Researcher: How does a small binder grip a helical surface where greasy side chains sit among lysines and glutamates? It has to cover the nonpolar patches without stranding a charge. The target is a cell apoptosis-related protein from Apansporoblastina, possibly just one domain of it.

Target sequence: MEKNQMKNDEIIRQILDEKSLISLNNLKHINKEKGNKLQDILIQHFQMVRRLISYEEYCKIVEEIEKNTKTSEIKIKRRSNMYDLEEIE

Starting minibinder, 83 residues: SQEEKDKLLKVIQNLIDGIKNNALSYPILKIHLEEIIKQIGKFSGMSDDEEEELMKRVKRAVKKGSDKELIELAKELKKILKQ

Structure prediction before any mutation:
């Protein structure tokens, strides 16, 4: 029985704060495919890191997706979770 | 469709309100506005050049951190969409 889709919608509401959820829902209204992809990525991030996603972290994840749009690949590592914006040297 | 236009109009207004309340980060605003511009281009028959110009305005306003320019741009998008 495939209940993961409904569970994922419930999970995302528990993973994100209200500001992040509003932003995600706005994106889903603007572009359903991108919004759903972002949601999947956020859930994968939570599953890897096992920590709720603050608005600040949400924004960083969205920025990284924008930077890596050519590959559509999200490279979020534990060290990058410690970079807010390291001055890239 | 008219339903899609109404959804976009509502989201644009939500973005304007979010800017006025400092509720949204600039990277988020940039992504939302750029995606809105792409969707409007589908409805209004916007040329590639017009779309690129609007995209440049979003990027410039975000880089400057100019809430005023972002609100003005969002209001222009509403006007385009209502036509």
């Amino acid at each position: 029985m495939e209940k993961n889709q409904m569970k994922n919608d419930e999970i995302i509401r528990q993973i994100l704060d209200e500001k992040s959820l509003i932003s995600l829902n706005n994106l889903k209204h603007i572009n359903k495919e991108k919004g759903n992809k972002l949601q999947d990525i956020l859930i994968q991030h939570f599953q890897m890191v096992r920590r709720l996603i603050s608005y600040e972290e949400y924004c960083k994840i969205v920025e990284e997706i924008e930077k890596n749009t050519k590959t559509s690949e999200i490279k979020i590592k534990r060290r990058s979770n410690m970079y807010d914006l390291e001055e890239i040297e | 469709s008219q339903e899609e236009k109404d959804k976009l109009l509502k989201v644009i207004q939500n973005l304007i309100d979010g800017i006025k309340n400092n509720a949204l980060s600039y990277p988020i605003l940039k992504i939302h506005l750029e995606e809105i511009i792409k969707q409007i281009g589908k409805f209004s028959g916007m040329s590639d050049d017009e779309e690129e110009e609007l995209m440049k305005r979003v990027k410039r306003a975000v880089k400057k951190g100019s809430d005023k320019e972002l609100i003005e741009l969002a209001k222009e998008l509403k006007k385009i969409l209502k036509q």

Modeller: All structures and binding effects here are computed, not measured, and may be mistaken. At the start, the binder's first helix meets target N26, H29 and I30, and a loop reaches target Y55. Its second helix spans the site, from target Y58, C59 and V62 across to I30, N31 and K34.

Researcher: Each candidate changes the binder and is compared with the current lead. Take K7T+L24I. K7 has no steady contact, and L24 grazes target Y55. Predicted gain, loss or wash?

Modeller: A large gain, making this the current lead. T7 packs on target H29, I24 still grazes Y55, and binder H32 loses its hydrogen bond to the backbone of target S23. Threonine may fit against the histidine better than a long, mobile lysine, though either change could be responsible.

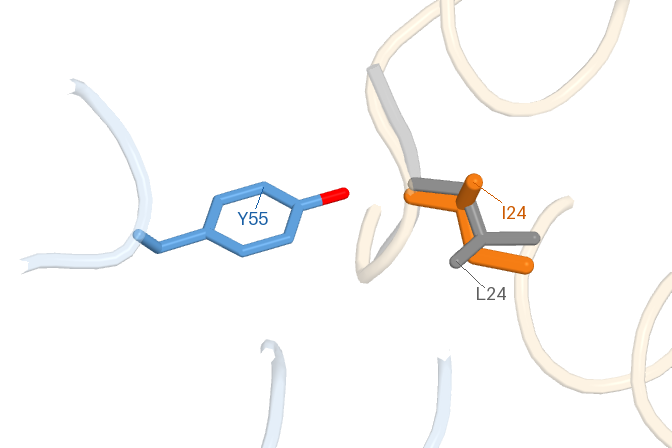
L24I near target Y55, with the old side chain gray, the new one orange and target residues blue. Each close-up shows one of several predicted models, with close polar atoms joined by dashes; some don't hold up in repeat predictions, and the text doesn't count them.

Researcher: S25 packs on target Y55 with a backbone hydrogen bond, I28 on target Y58, C59 and V62, and H32 on target S23 and I30. Does S25L+I28L+H32R reduce predicted affinity?

Modeller: Yes, sharply, and no reliable pose emerges. Reshaping three interface residues together may spoil the fit.

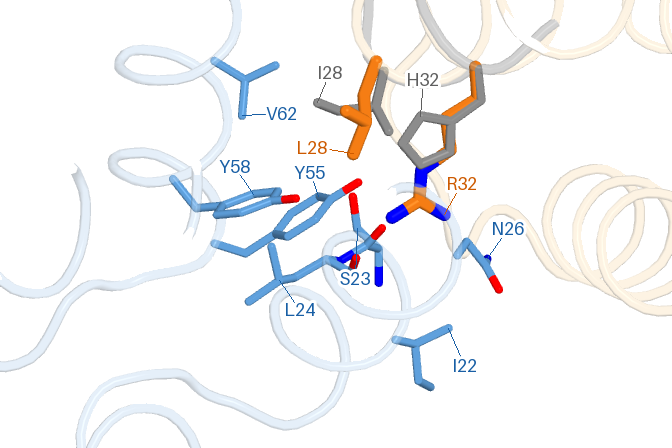
I28L and H32R overlaid on the earlier pose, near target S23, N26, Y58 and V62.

Researcher: L8 and I36 touch target I30, and N22 brushes target K19. E35 packs on target I30, hydrogen-bonds to N31 and forms a salt bridge with K34. Is L8Y+N22F+E35Q+I36L worth synthesizing for tighter binding?

Modeller: No, it is predicted to bind far worse, with no dependable placement. Glutamine lacks the charge for that salt bridge, one possible cause among several.

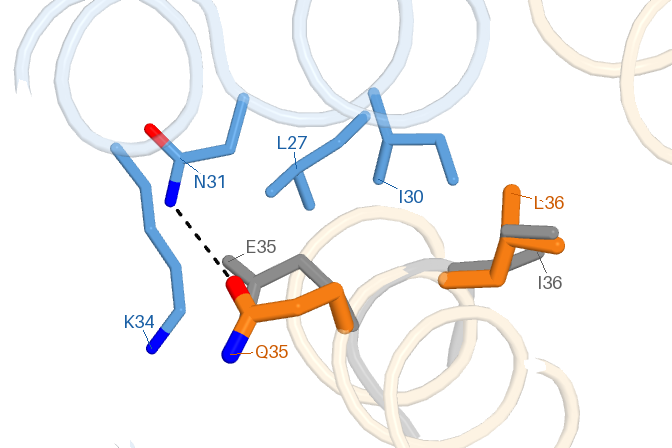
E35Q and I36L beside target I30, N31 and K34.

Researcher: I24 grazes target Y55, and K38 sits near the like-charged target K34. Does I24L+K38M favour or disfavour predicted binding?

Modeller: It strongly disfavours it. L24 brushes target K19, I22, S23, N26 and Y55, M38 has no steady partner, and binder H32 gains hydrogen bonds to target S23. Removing a repulsion ought to help, so the contacts don't explain this. Undoing L24I may matter.

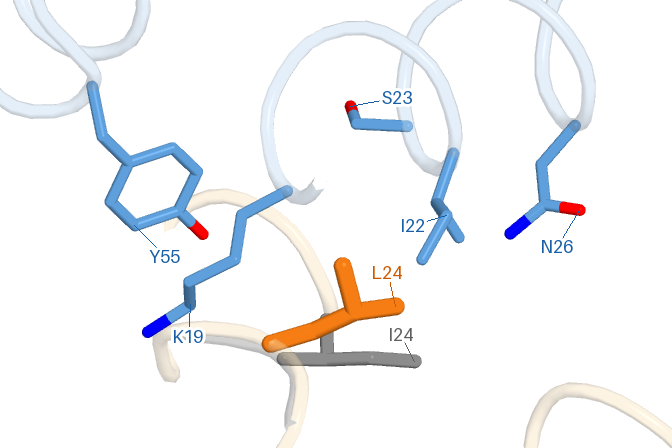
I24L, with the old binder overlaid on the new pose, near target K19, S23, N26 and Y55.

Researcher: I28 rests on target Y58, C59 and V62, and I31 on target V62 and E66. Quick check on I28V+I31T: what is the prediction?

Modeller: A large loss, with the pose left uncertain. Both side chains shrink and one turns polar, which probably leaves the nonpolar patch poorly covered.

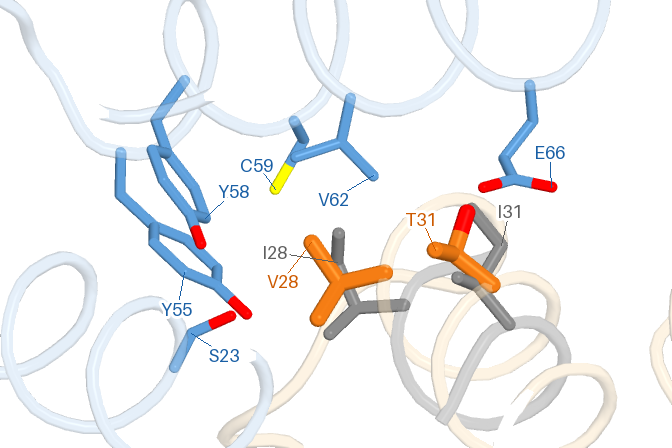
I28V and I31T facing target Y58, C59, V62 and E66.

Researcher: Besides I24 by target Y55, I28 on that patch and E35 at target N31 and K34, there is P27 against target E63. Does I24N+P27S+I28L+E35H lower the computed affinity?

Modeller: Yes, greatly. N24 still grazes Y55, S27 hydrogen-bonds to E63, and L28 adds Y55 to its packing. H35 hydrogen-bonds to target E66, but the N31 bond and K34 salt bridge are gone. The new contacts may not repay that loss.

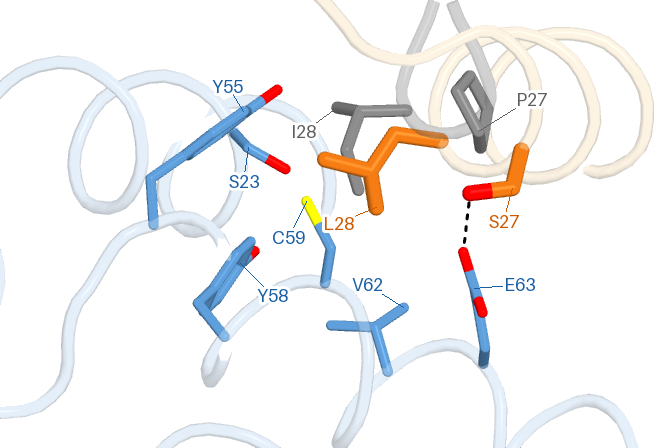
I28L and P27S near target Y55, Y58, V62 and E63.

Researcher: A23 skims target K19 and Y55, and I36 lies on target I30. Would A23Q+I36L be worth making?

Modeller: Probably not, as predicted binding is about unchanged. Both new residues keep the old contacts, suggesting that leucine can cover I30 about as well.

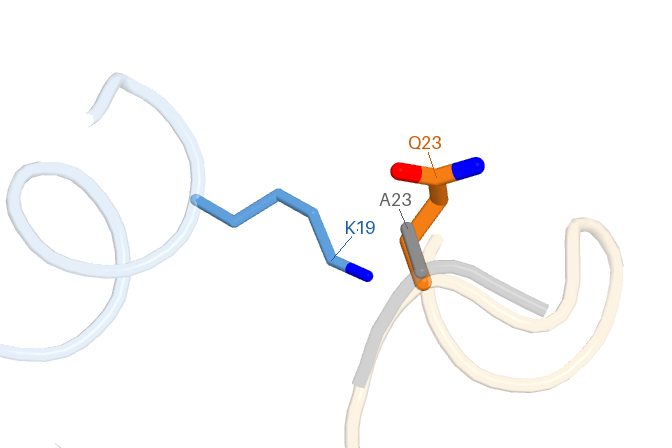
A23Q beside target K19.

Researcher: I12 and K79 have no steady target contact, while N14 just reaches target N26. Is I12L+N14H+K79R expected to favour binding or disfavour it?

Modeller: Neither, it seems. H14 only brushes N26, L12 and R79 find no partner, and binder V11 slips off target H29. These positions appear peripheral, so the lead stays.

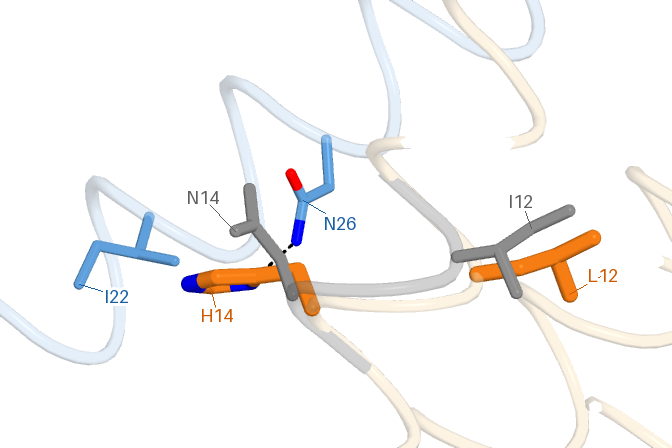
N14H and I12L near target I22 and N26.

Researcher: N22 brushes target K19, S25 holds target Y55, P27 meets target E63, and H32 lies on target S23 and I30. Predicted gain, loss or wash for N22E+S25E+P27K+H32W?

Modeller: A heavy loss, without a trustworthy pose. Opposite charges beside K19 and E63 look attractive, but tryptophan may crowd its site, or glutamate may not suit the spot by Y55.

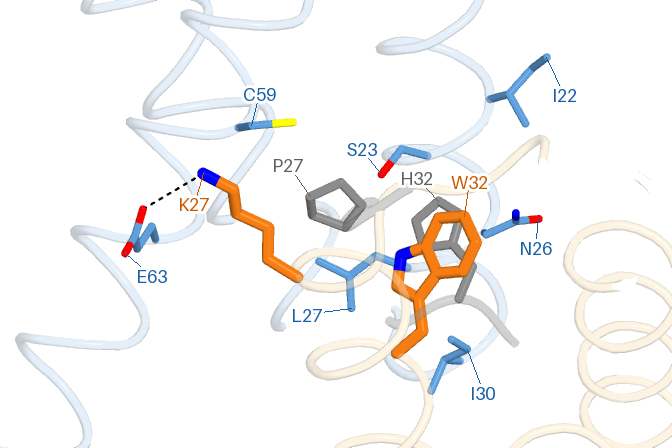
H32W and P27K near target S23, N26, I30 and E63.

Researcher: L8 packs on target I30, P27 on target E63, and I28 on target Y58, C59 and V62. Does L8I+P27V+I28V weaken modelled binding?

Modeller: Yes, plainly. V27 keeps E63, but I8 loses I30 and V28 retains only Y58. Binder H32 trades packing on target S23 for hydrogen bonds. Thinner nonpolar coverage is the likely cost.

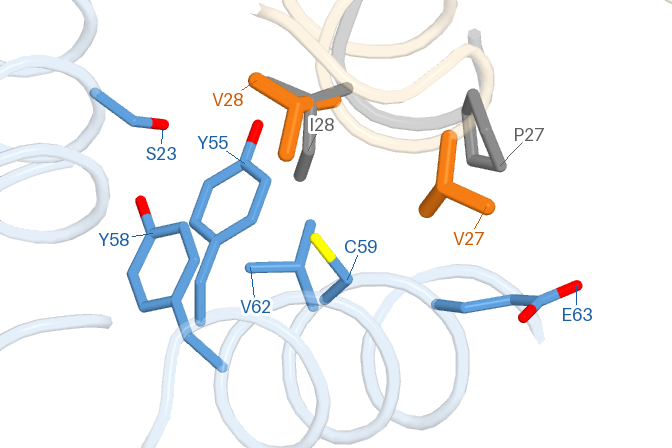
I28V and P27V near target Y58, C59, V62 and E63.

Researcher: With L8 on target I30, N14 grazing target N26 and A23 skimming target K19 and Y55, does L8F+N14Q+A23M merit synthesis?

Modeller: Probably not, since computed binding looks much the same. F8 keeps I30, Q14 grazes N26, and M23 packs on K19. Position 8 seems to have room for a ring.

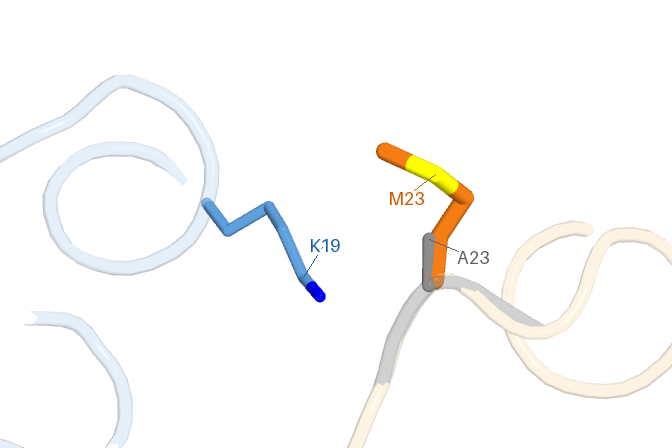
A23M beside target K19.

Researcher: T7 packs on target H29, I24 grazes target Y55, and Q39 rests on target I30. Which way does T7A+I24E+Q39A move predicted binding?

Modeller: Far down. A7 loses H29, A39 hardly reaches I30, and E24 still grazes Y55. Binder E35 also loses packing on target I30 and N31. The alanines probably loosen this flank, and a charge at 24 may add to the cost.

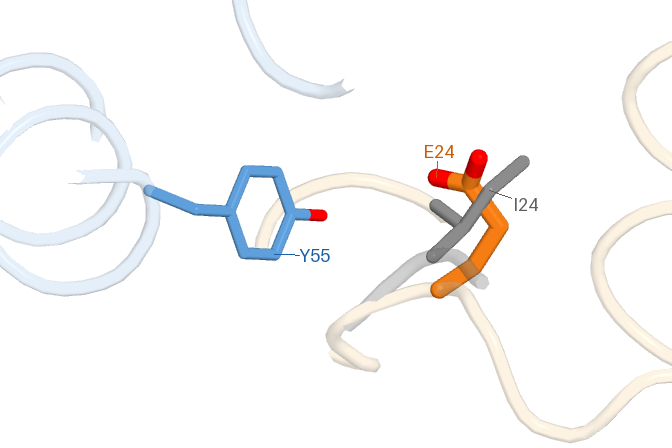
I24E near target Y55.

Researcher: L8 and H32 touch target I30, I28 covers the patch around target V62, and E35 pairs with target K34. Is L8F+I28V+H32R+E35A a predicted gain, loss or wash?

Modeller: A large loss, and no convincing pose. F8 is tolerated in the earlier candidate, so suspicion falls on the other changes, which alter packing and remove the salt-bridging charge.

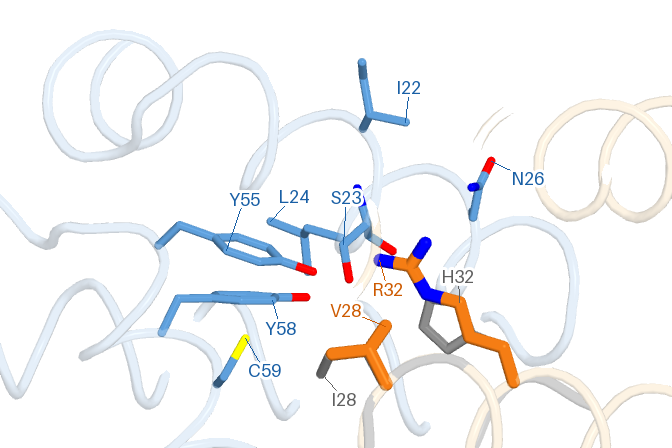
H32R and I28V overlaid on the earlier pose, near target S23, N26, Y58 and C59.

Researcher: E4 and K59 lack steady target contacts, and P27 lies against target E63. Does E4F+P27I+K59E reduce the expected affinity?

Modeller: No, it raises it, and this becomes the current lead. F4 brushes target H29 and I30, I27 packs on E63, and E59 has no partner. Binder E34 gains a salt bridge with target K70. That pairing or the added nonpolar surface may help, but their shares are unknown.

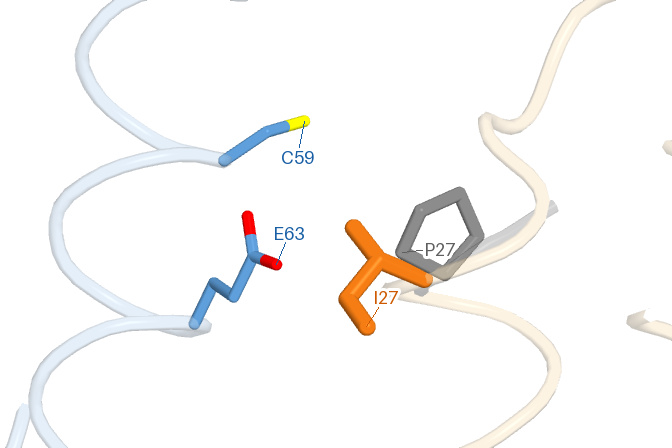
P27I beside target C59 and E63.

Researcher: A23 skims target K19 and Y55, S25 holds Y55, I31 touches target V62 and E66, and K78 has no steady contact. Is A23T+S25A+I31V+K78M worth synthesizing?

Modeller: Likely yes. Predicted binding improves, so it takes over as the current lead. A25 keeps its packing and its hydrogen bond to Y55, which uses the backbone and needs no serine hydroxyl. T23 still skims its neighbours, V31 keeps only E66, and M78 has no partner. These contacts leave the gain unexplained.

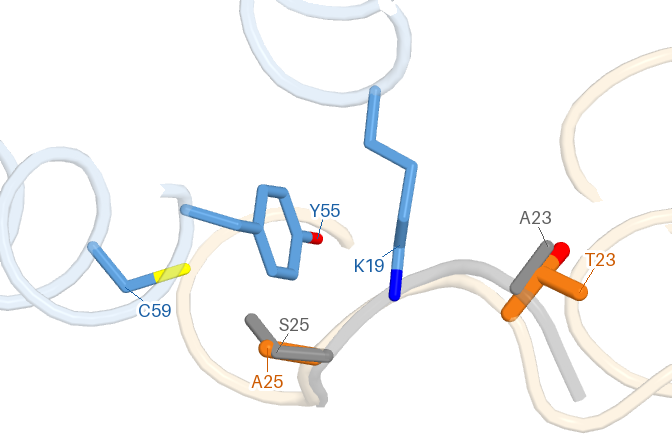
S25A and A23T near target K19, Y55 and C59.

Researcher: E35 engages target I30, N31 and K34, I36 packs on I30, and E59 has no steady contact. Does E35Y+I36A+E59D favour or disfavour modelled binding?

Modeller: It disfavours it strongly. Y35 packs on target L27 and K34 without the hydrogen bond or salt bridge, A36 scarcely reaches I30, and D59 stays free. Losing both polar pairing and nonpolar cover is the probable reason.

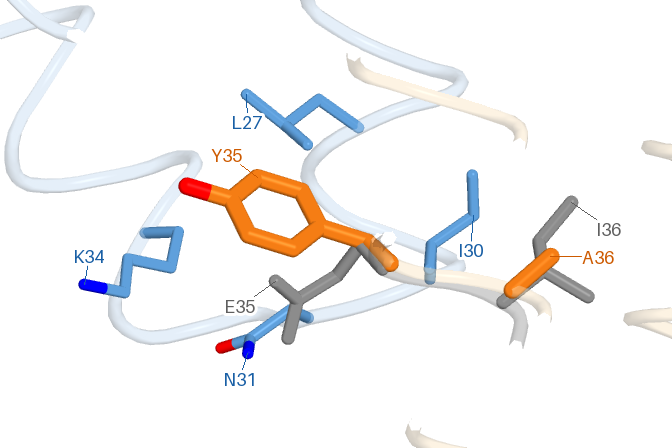
E35Y and I36A near target L27, I30, N31 and K34.

Researcher: V11 packs on target N26 and I30, I28 on target Y58, C59 and V62, and E34 now sits near the like-charged target E66. What is the predicted verdict on V11F+I28A+E34D?

Modeller: A large loss, with no settled pose. Alanine probably leaves a gap over the patch, and phenylalanine may crowd the first helix's contact.

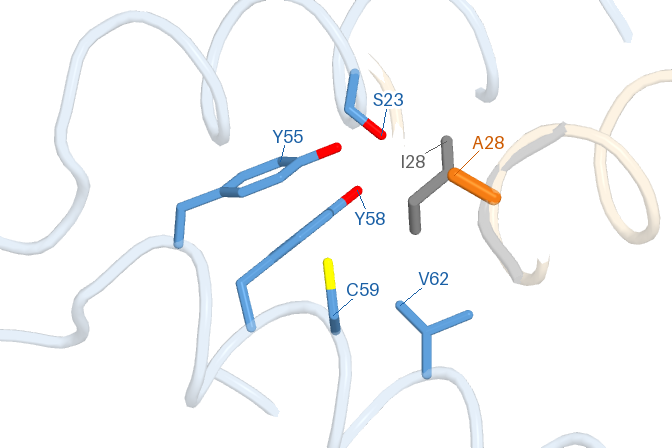
I28A overlaid on the earlier pose, facing target Y55, Y58, C59 and V62.

Researcher: Which design comes out best overall?

Modeller: The current lead, carrying K7T+L24I, E4F+P27I+K59E and A23T+S25A+I31V+K78M. It is predicted to bind far better than the start, with a confidently modelled interface.

Its sequence: SQEFKDTLLKVIQNLIDGIKNNTIAYIILKVHLEEIIKQIGKFSGMSDDEEEELMKRVERAVKKGSDKELIELAKELMKILKQ

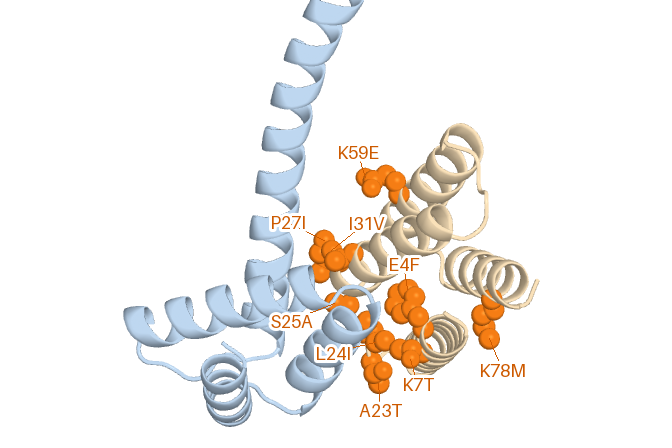
The final complex, with the target pale blue, the binder pale orange and side chains that differ from the start as orange spheres.

Researcher: So what does this target want from a binder?

Modeller: The predictions favour isoleucine at binder 28 over target Y58, C59 and V62, histidine at 32 against target S23, L27 and I30, and glutamate at 35 pairing with target N31 and K34. Every candidate replacing one of these fares worse, although always alongside other changes.

They also favour surrounding target I30 with binder V11, Q39, leucine or phenylalanine at 8, and isoleucine or leucine at 36, with T7 on target H29 nearby. At the other end, the best design has I24, a small residue at 25 with a backbone bond to target Y55, I27 against target C59 and E63, and V31 on target E66. Binder positions 14 and 23 look permissive.

The predictions argue against shrinking the side chains at 28 and 36, putting bulkier ones at 32, or removing the charge at 35. Extra hydrogen bonds alone are no guide, since several candidates gain them and are still predicted to bind worse.